The binder, an antibody Fv, covered a surface formed by two helices, the strand between them and adjacent loops of the DNA-binding response regulator MtrA from an Anaerolineae bacterium. All structures and binding effects described here were computed and would need experimental confirmation.

Target sequence: MSNLTKVLLVDDDPSTRHLFEAVLEYHNIQLMIAGSESEAVECLKETSPDIIVLDIVLPGKDGYKVLKTLRATPQCQCPVIATTAYYTLDSLPEFVQRGFDGYLLKPIHPENLVQYLEGVVGG

Starting design: VH: EVKLQQSGAELVKPGASVKLSCTASGFTFTSRGVHWVKQRPGQGLEWIGRIVPKTGNTKYDPKFQGKATITVDMYSNIAYLRLTSLTSEDTAVYYCGRIFGPGGRFLWGAGTTVTVSS VL: DIELTQSPSSVPVTLGESVSISCRSSTSVLEIFGQIQLYWFLQRPGQSPQLLIYYASDRYSGVSDRFSGSGSGTDFTLRISRVEAGDFGVYYCLQKDNGLYTFGSGTKLEIK

This is the structural model for those sequences.
């Protein structure tokens, strides 16, 4: 019945990983975690998530280029949400203009995280 | 080429039913919603409802409860809108679409005209 | 039961002028993680609608900076500066709340 059962988080920040683990476990949502573009691509070979949350600041890679790589993967037919601690108010439109399906600005409050992700998937 | 291809125009009598189709080309329906939107001649847009293909979950505007049924056949990659007990109020163009937010994934069909003639 | 009321219903505009379009929701529009669930579309004659503004104020890819959106809560505005020939058509706001979508009543922008 739920539209949201699998999430791929691409983020190397321990605080963000812990947050997603705690919140998604409470809601019985499967979480897959990758710390890099290459790990994310390997995860996508094994499964198709309902949504991807991608840190745009990953070691050695431009997050927009990572988005392009993920979108070229047959298993990535799902929304991709940008996340970052490094932003300005003027830069927020760029996420969507460059192809993201939304954004989550750090620090992410656990309240409403699942509601938000469900809304993106269901939409 | 990525597109939503809608079935042809329909001329139907009052009281009948009609089933409109919306076929995905160049991509496969997955977890993103497929929406149906009504537009009467010279009138505004009305959201009918949407289905999430992966789960079959539907939501409808209350005005269309009992009037409209949205389904999807994942094998053929076709979404459907069934309209029942047709009246002149159902004469409209019906659009299917992926009416989501950003990401360049925004996609509308060209519409199907339904004419209910007494 | 959500209603989005746009005003004016029609506005004649001379090329090069600026115009503002209002959208008022009967309920407060959902804002989640700073993303206001209000959108603006343009439907040109004979065409399907196209997205202009998402999250109340953010321009969609390829949309001219002549379009700007603003507002929060129940009151929203789309401003179009230096109107061009391609701007004529019907403008709709759209509210998304808990998987339900509601279109505004529409505002027709036409040549004066």

Residues are numbered sequentially along each chain, and those without a heavy-chain or light-chain label belong to the target. Each variant was built on and compared with the baseline, the best design up to that point.

## Variant 1

Predicted binding by the heavy-chain S31→F + heavy-chain R50→G + light-chain F33→W + light-chain Y54→S variant trailed the baseline by a wide margin. No reliable pose emerged. Previously, heavy-chain R50 had hydrogen-bonded to the G122 backbone, light-chain Y54 had rested on V96, and light-chain F33 had lain against L104, I108, N112, L113 and Y116. No single mutation could be blamed.

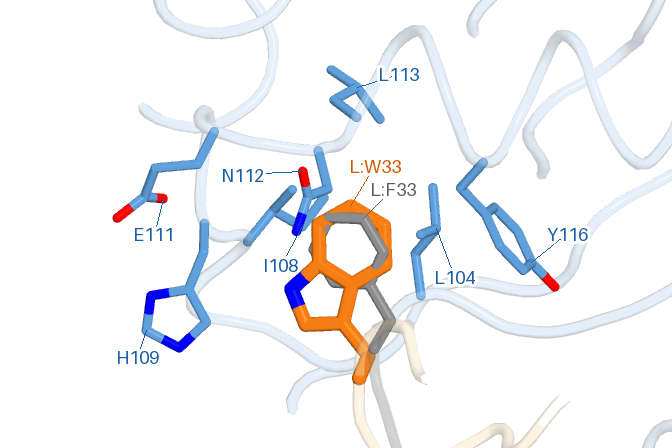
Light-chain F33→W near target L104, I108, L113 and Y116, with the old side chain gray, the new one orange and target residues blue. Only one of the repeated predictions is pictured each time, with dashes for its possible hydrogen bonds; some don't hold up in repeat predictions, and the text doesn't count them.

## Variant 2

Heavy-chain F100→M + light-chain F33→Y improved predicted binding and became the baseline. The tyrosine kept the phenylalanine's packing, reached H109, and hydrogen-bonded to the H109 and L113 backbones. Its hydroxyl plausibly anchored the ring in this largely hydrophobic patch, although it was not tested alone. Heavy-chain position 100 only grazed the target with either residue.

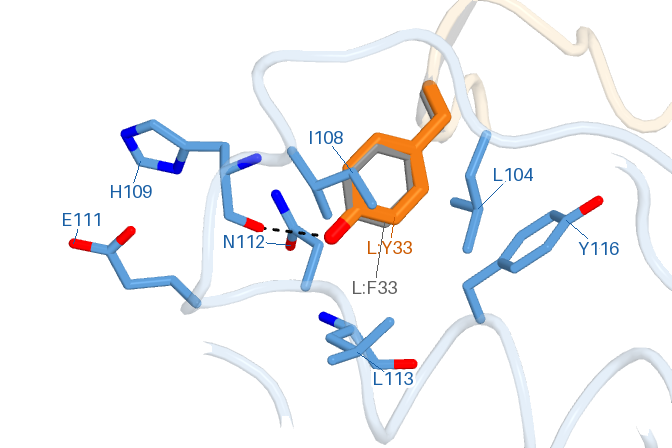
Light-chain F33→Y beside target L104, H109, L113 and Y116.

## Variant 3

Carrying heavy-chain M100→R + heavy-chain G104→L + light-chain I32→L + light-chain Y101→S, the binder was predicted to bind more readily, and all four mutations were retained. Heavy-chain L104 supplied a hydrophobic contact with V96, which glycine had scarcely reached. Light-chain L32 kept the isoleucine's contacts with N112, Q115 and Y116, while the other two new residues made no stable contact. Individual contributions were unresolved.

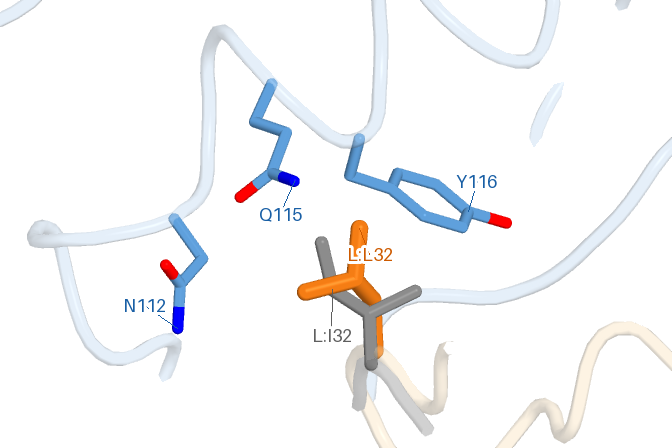
Light-chain I32→L beside target N112, Q115 and Y116.

## Variant 4

With light-chain K96→E installed, the binder was predicted to be about equivalent, and the baseline stood. The lysine's packing and backbone hydrogen bond at G123 gave way to marginal contact. Heavy-chain hydrogen bonds appeared at G119, V120 and G123, possibly offsetting this and other losses.

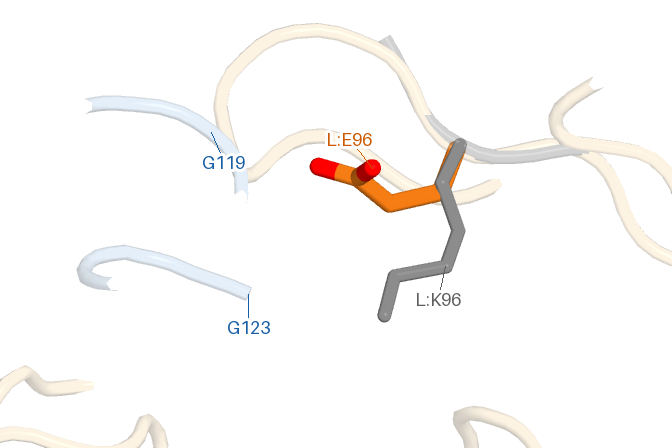
Light-chain K96→E near target G119 and G123.

## Variant 5

In a word, the prediction for heavy-chain F106→P was better, and the mutation was kept. Neither residue engaged the target stably, and heavy-chain P102 lost its packing against R71 and G99, so the contacts did not explain the gain. Proline may have favored a useful conformation of the CDR-H3 loop.

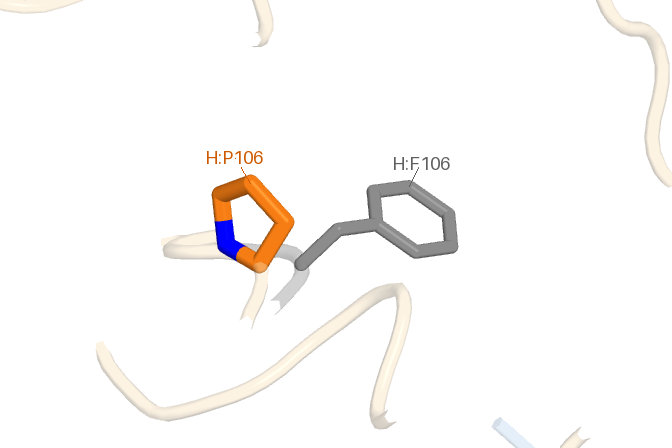
Heavy-chain F106→P, with no target residue close enough to be drawn.

## Variant 6

Heavy-chain N57→Q + heavy-chain G101→W left the binder with weaker predicted binding and was discarded. The longer glutamine kept the hydrogen bond to the M1 backbone but lost the one to N3. Tryptophan added bulk without any stable contact, where glycine had brushed D101. Either change could have been responsible.

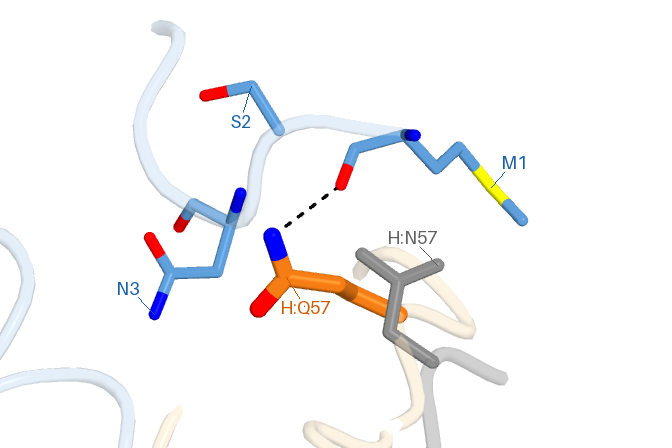
Heavy-chain N57→Q beside target M1, S2 and N3.

## Variant 7

Modelled binding by the heavy-chain P102→D + light-chain Y33→L variant fell far below the baseline, which was retained. Leucine, lacking the ring and hydroxyl, lost I108, H109 and both backbone hydrogen bonds. The aspartate moved against hydrophobic V120, an unpromising partner for a charge, and heavy-chain G103 lost its backbone hydrogen bond with G99.

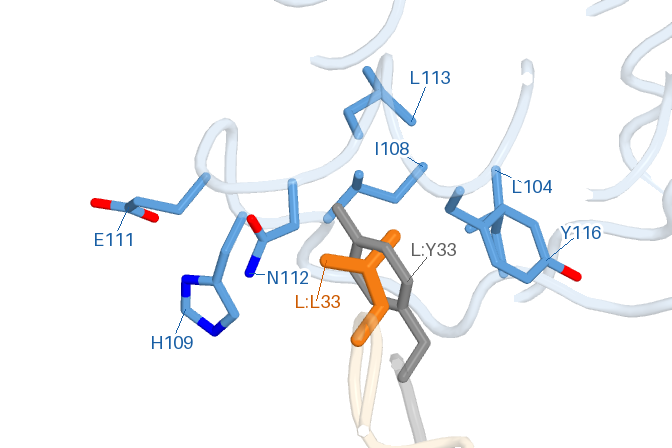
Light-chain Y33→L near target L104, I108, H109 and L113.

## Variant 8

Heavy-chain L104→P + light-chain Y33→F worsened predicted binding and was not adopted. Phenylalanine lost the tyrosine's hydrogen bonds and its contacts with I108 and H109. Proline gave up the leucine's packing on V96, although heavy-chain P102 now touched that residue. Both losses may have contributed.

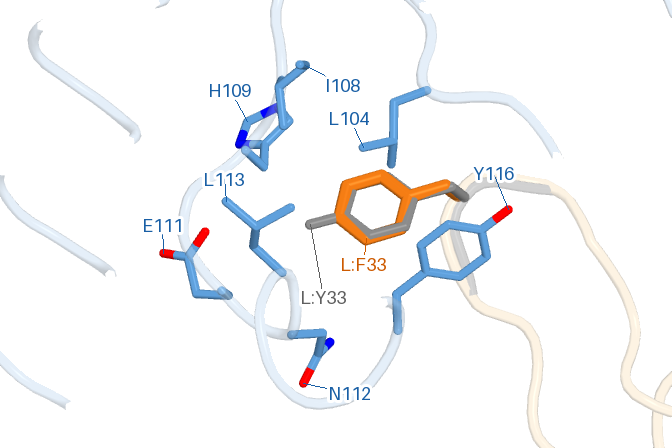
Light-chain Y33→F near target L104, H109, L113 and Y116.

## Variant 9

Bearing heavy-chain T55→W + heavy-chain L104→T + light-chain Y54→A + light-chain D58→P, the binder was expected to bind far less readily, and the baseline stood. The tryptophan extended from N3 to L4, D50 and V121, and the proline met L92, P93 and V96. However, the new threonine and alanine both lost V96, and heavy-chain V52 lost N3 and G122. The added contacts apparently did not compensate.

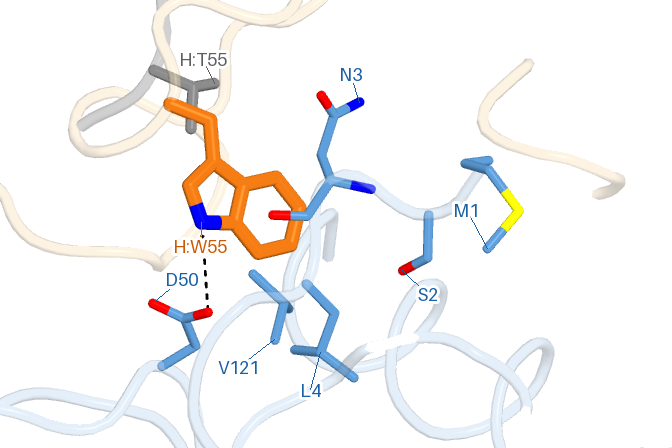
Heavy-chain T55→W beside target N3, L4, D50 and V121.

## Variant 10

With heavy-chain L104→K installed, the binder was predicted to be far inferior, so leucine was kept. Lysine abandoned V96 and placed its positive charge near R71. Heavy-chain T55 and N57 also lost their hydrogen bonds to N3. Lost hydrophobic packing and charge repulsion probably combined to disturb the wider interface.

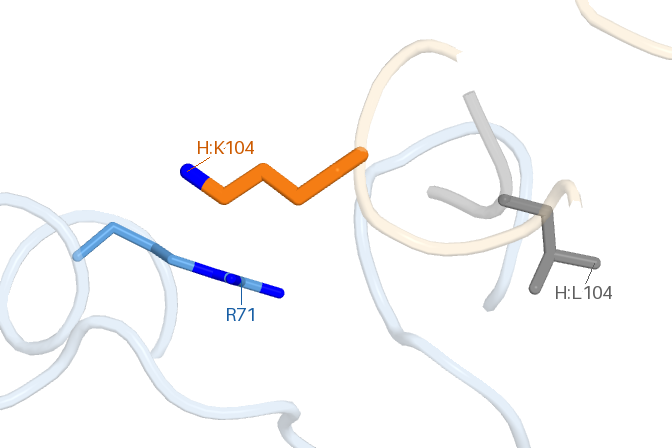
Heavy-chain L104→K near target R71, with the old binder superimposed on the new pose.

## Variant 11

The computed verdict on heavy-chain G101→S + heavy-chain P106→F + light-chain L32→I + light-chain Y33→F was much worse, and none was retained. The serine made only glancing contacts. Both light-chain residues preserved their packing, but position 33 lost its hydrogen bonds. That loss and the removal of the previously beneficial proline were plausible causes.

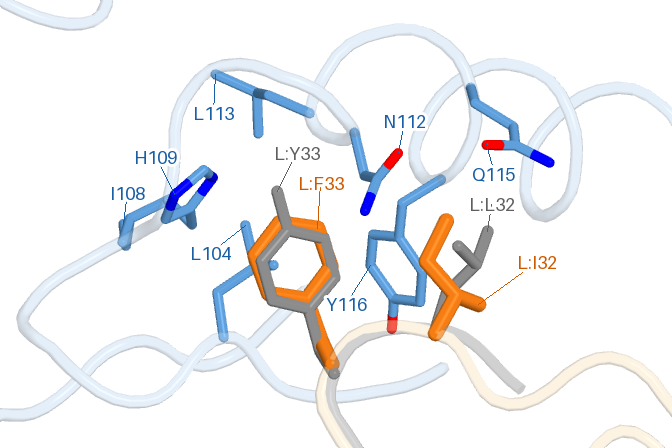
Light-chain Y33→F + light-chain L32→I beside target H109, N112, L113, Q115 and Y116.

## Variant 12

Heavy-chain G33→Y + light-chain L32→E left the binder binding less tightly in the model and was rejected. The tyrosine gained packing against G122 and G123, but heavy-chain R32 lost P79 and its salt bridge with D101, perhaps displaced by its bulkier neighbor. The glutamate kept only Y116 of the leucine's three partners.

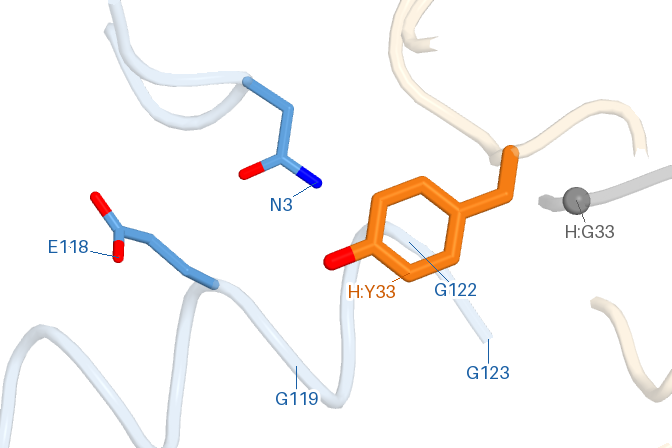
Heavy-chain G33→Y beside target G122 and G123.

## Variant 13

Predicted binding by the heavy-chain L104→F + light-chain Y54→Q variant lagged far behind the baseline, which was unchanged. Phenylalanine lay against Q77, C78 and P79 instead of V96, suggesting that hydrophobicity alone did not secure the leucine's site. Glutamine still touched V96, but neighboring light-chain Y55 lost Y103.

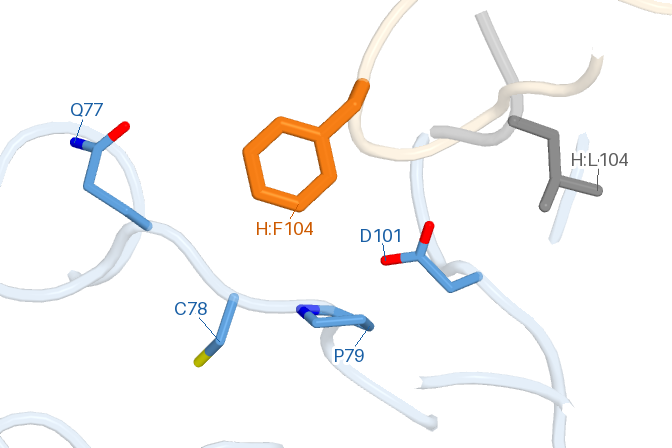
Heavy-chain L104→F near target Q77, C78 and P79, with the old binder superimposed on the new pose.

## Variant 14

Heavy-chain N57→D + heavy-chain R100→P + heavy-chain G101→S + light-chain S101→Y reduced predicted binding and was set aside. Aspartate kept N3 but, lacking the amide donor, lost the hydrogen bond to the M1 backbone. The other new residues made little or no contact. Heavy-chain G103 lost G99 and heavy-chain L104 lost V96, suggesting a rearranged loop.

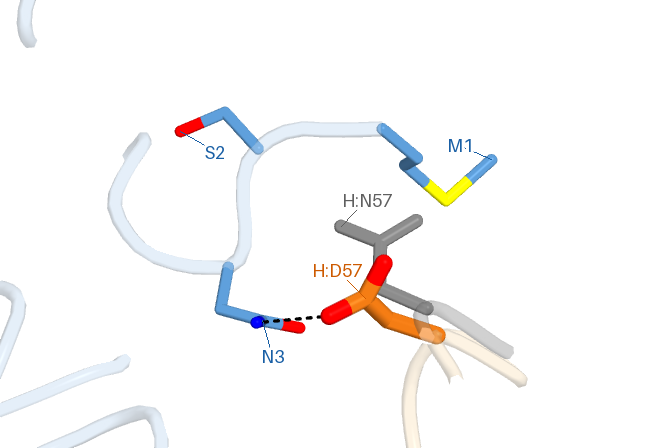
Heavy-chain N57→D beside target M1, S2 and N3.

## The resulting design

Variant 5 was the best overall, with a confidently modelled interface and far better predicted binding than the start. It carried heavy-chain F100→R + G104→L + F106→P and light-chain I32→L + F33→Y + Y101→S.

Final design: VH: EVKLQQSGAELVKPGASVKLSCTASGFTFTSRGVHWVKQRPGQGLEWIGRIVPKTGNTKYDPKFQGKATITVDMYSNIAYLRLTSLTSEDTAVYYCGRIRGPGLRPLWGAGTTVTVSS VL: DIELTQSPSSVPVTLGESVSISCRSSTSVLELYGQIQLYWFLQRPGQSPQLLIYYASDRYSGVSDRFSGSGSGTDFTLRISRVEAGDFGVYYCLQKDNGLSTFGSGTKLEIK

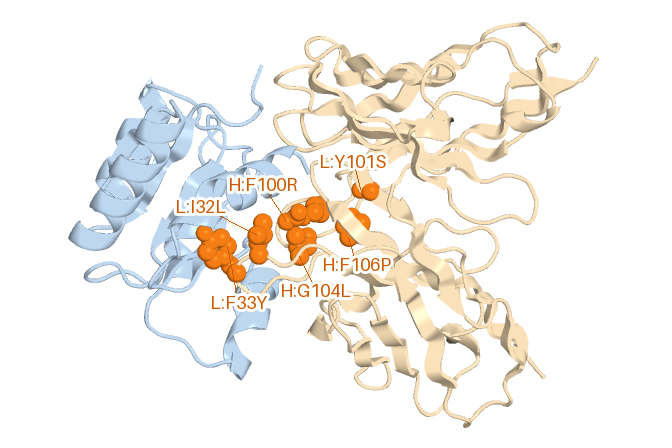
The final complex, with the target pale blue, the binder pale orange and side chains that differ from the start as orange spheres.

The predictions favored tyrosine at light-chain position 33, with its ring against the L104, I108, L113 and Y116 patch and hydrogen bonds to the H109 and L113 backbones, beside an aliphatic residue at light-chain position 32. They also favored covering V96 with heavy-chain L104 and light-chain Y54, and supporting CDR-H3 with heavy-chain G101 and P106. Of these preferences, only heavy-chain positions 104 and 106 were probed by single mutations.

The polar edge retained salt bridges from heavy-chain R32 to D101 and heavy-chain K54 to D50, and hydrogen bonds from heavy-chain T55 and N57 at the target's N-terminus. Light-chain K96 appeared dispensable. The predictions argued against a positive charge at heavy-chain position 104, near R71, and, less directly, against bulky additions that gained contacts while established ones were lost.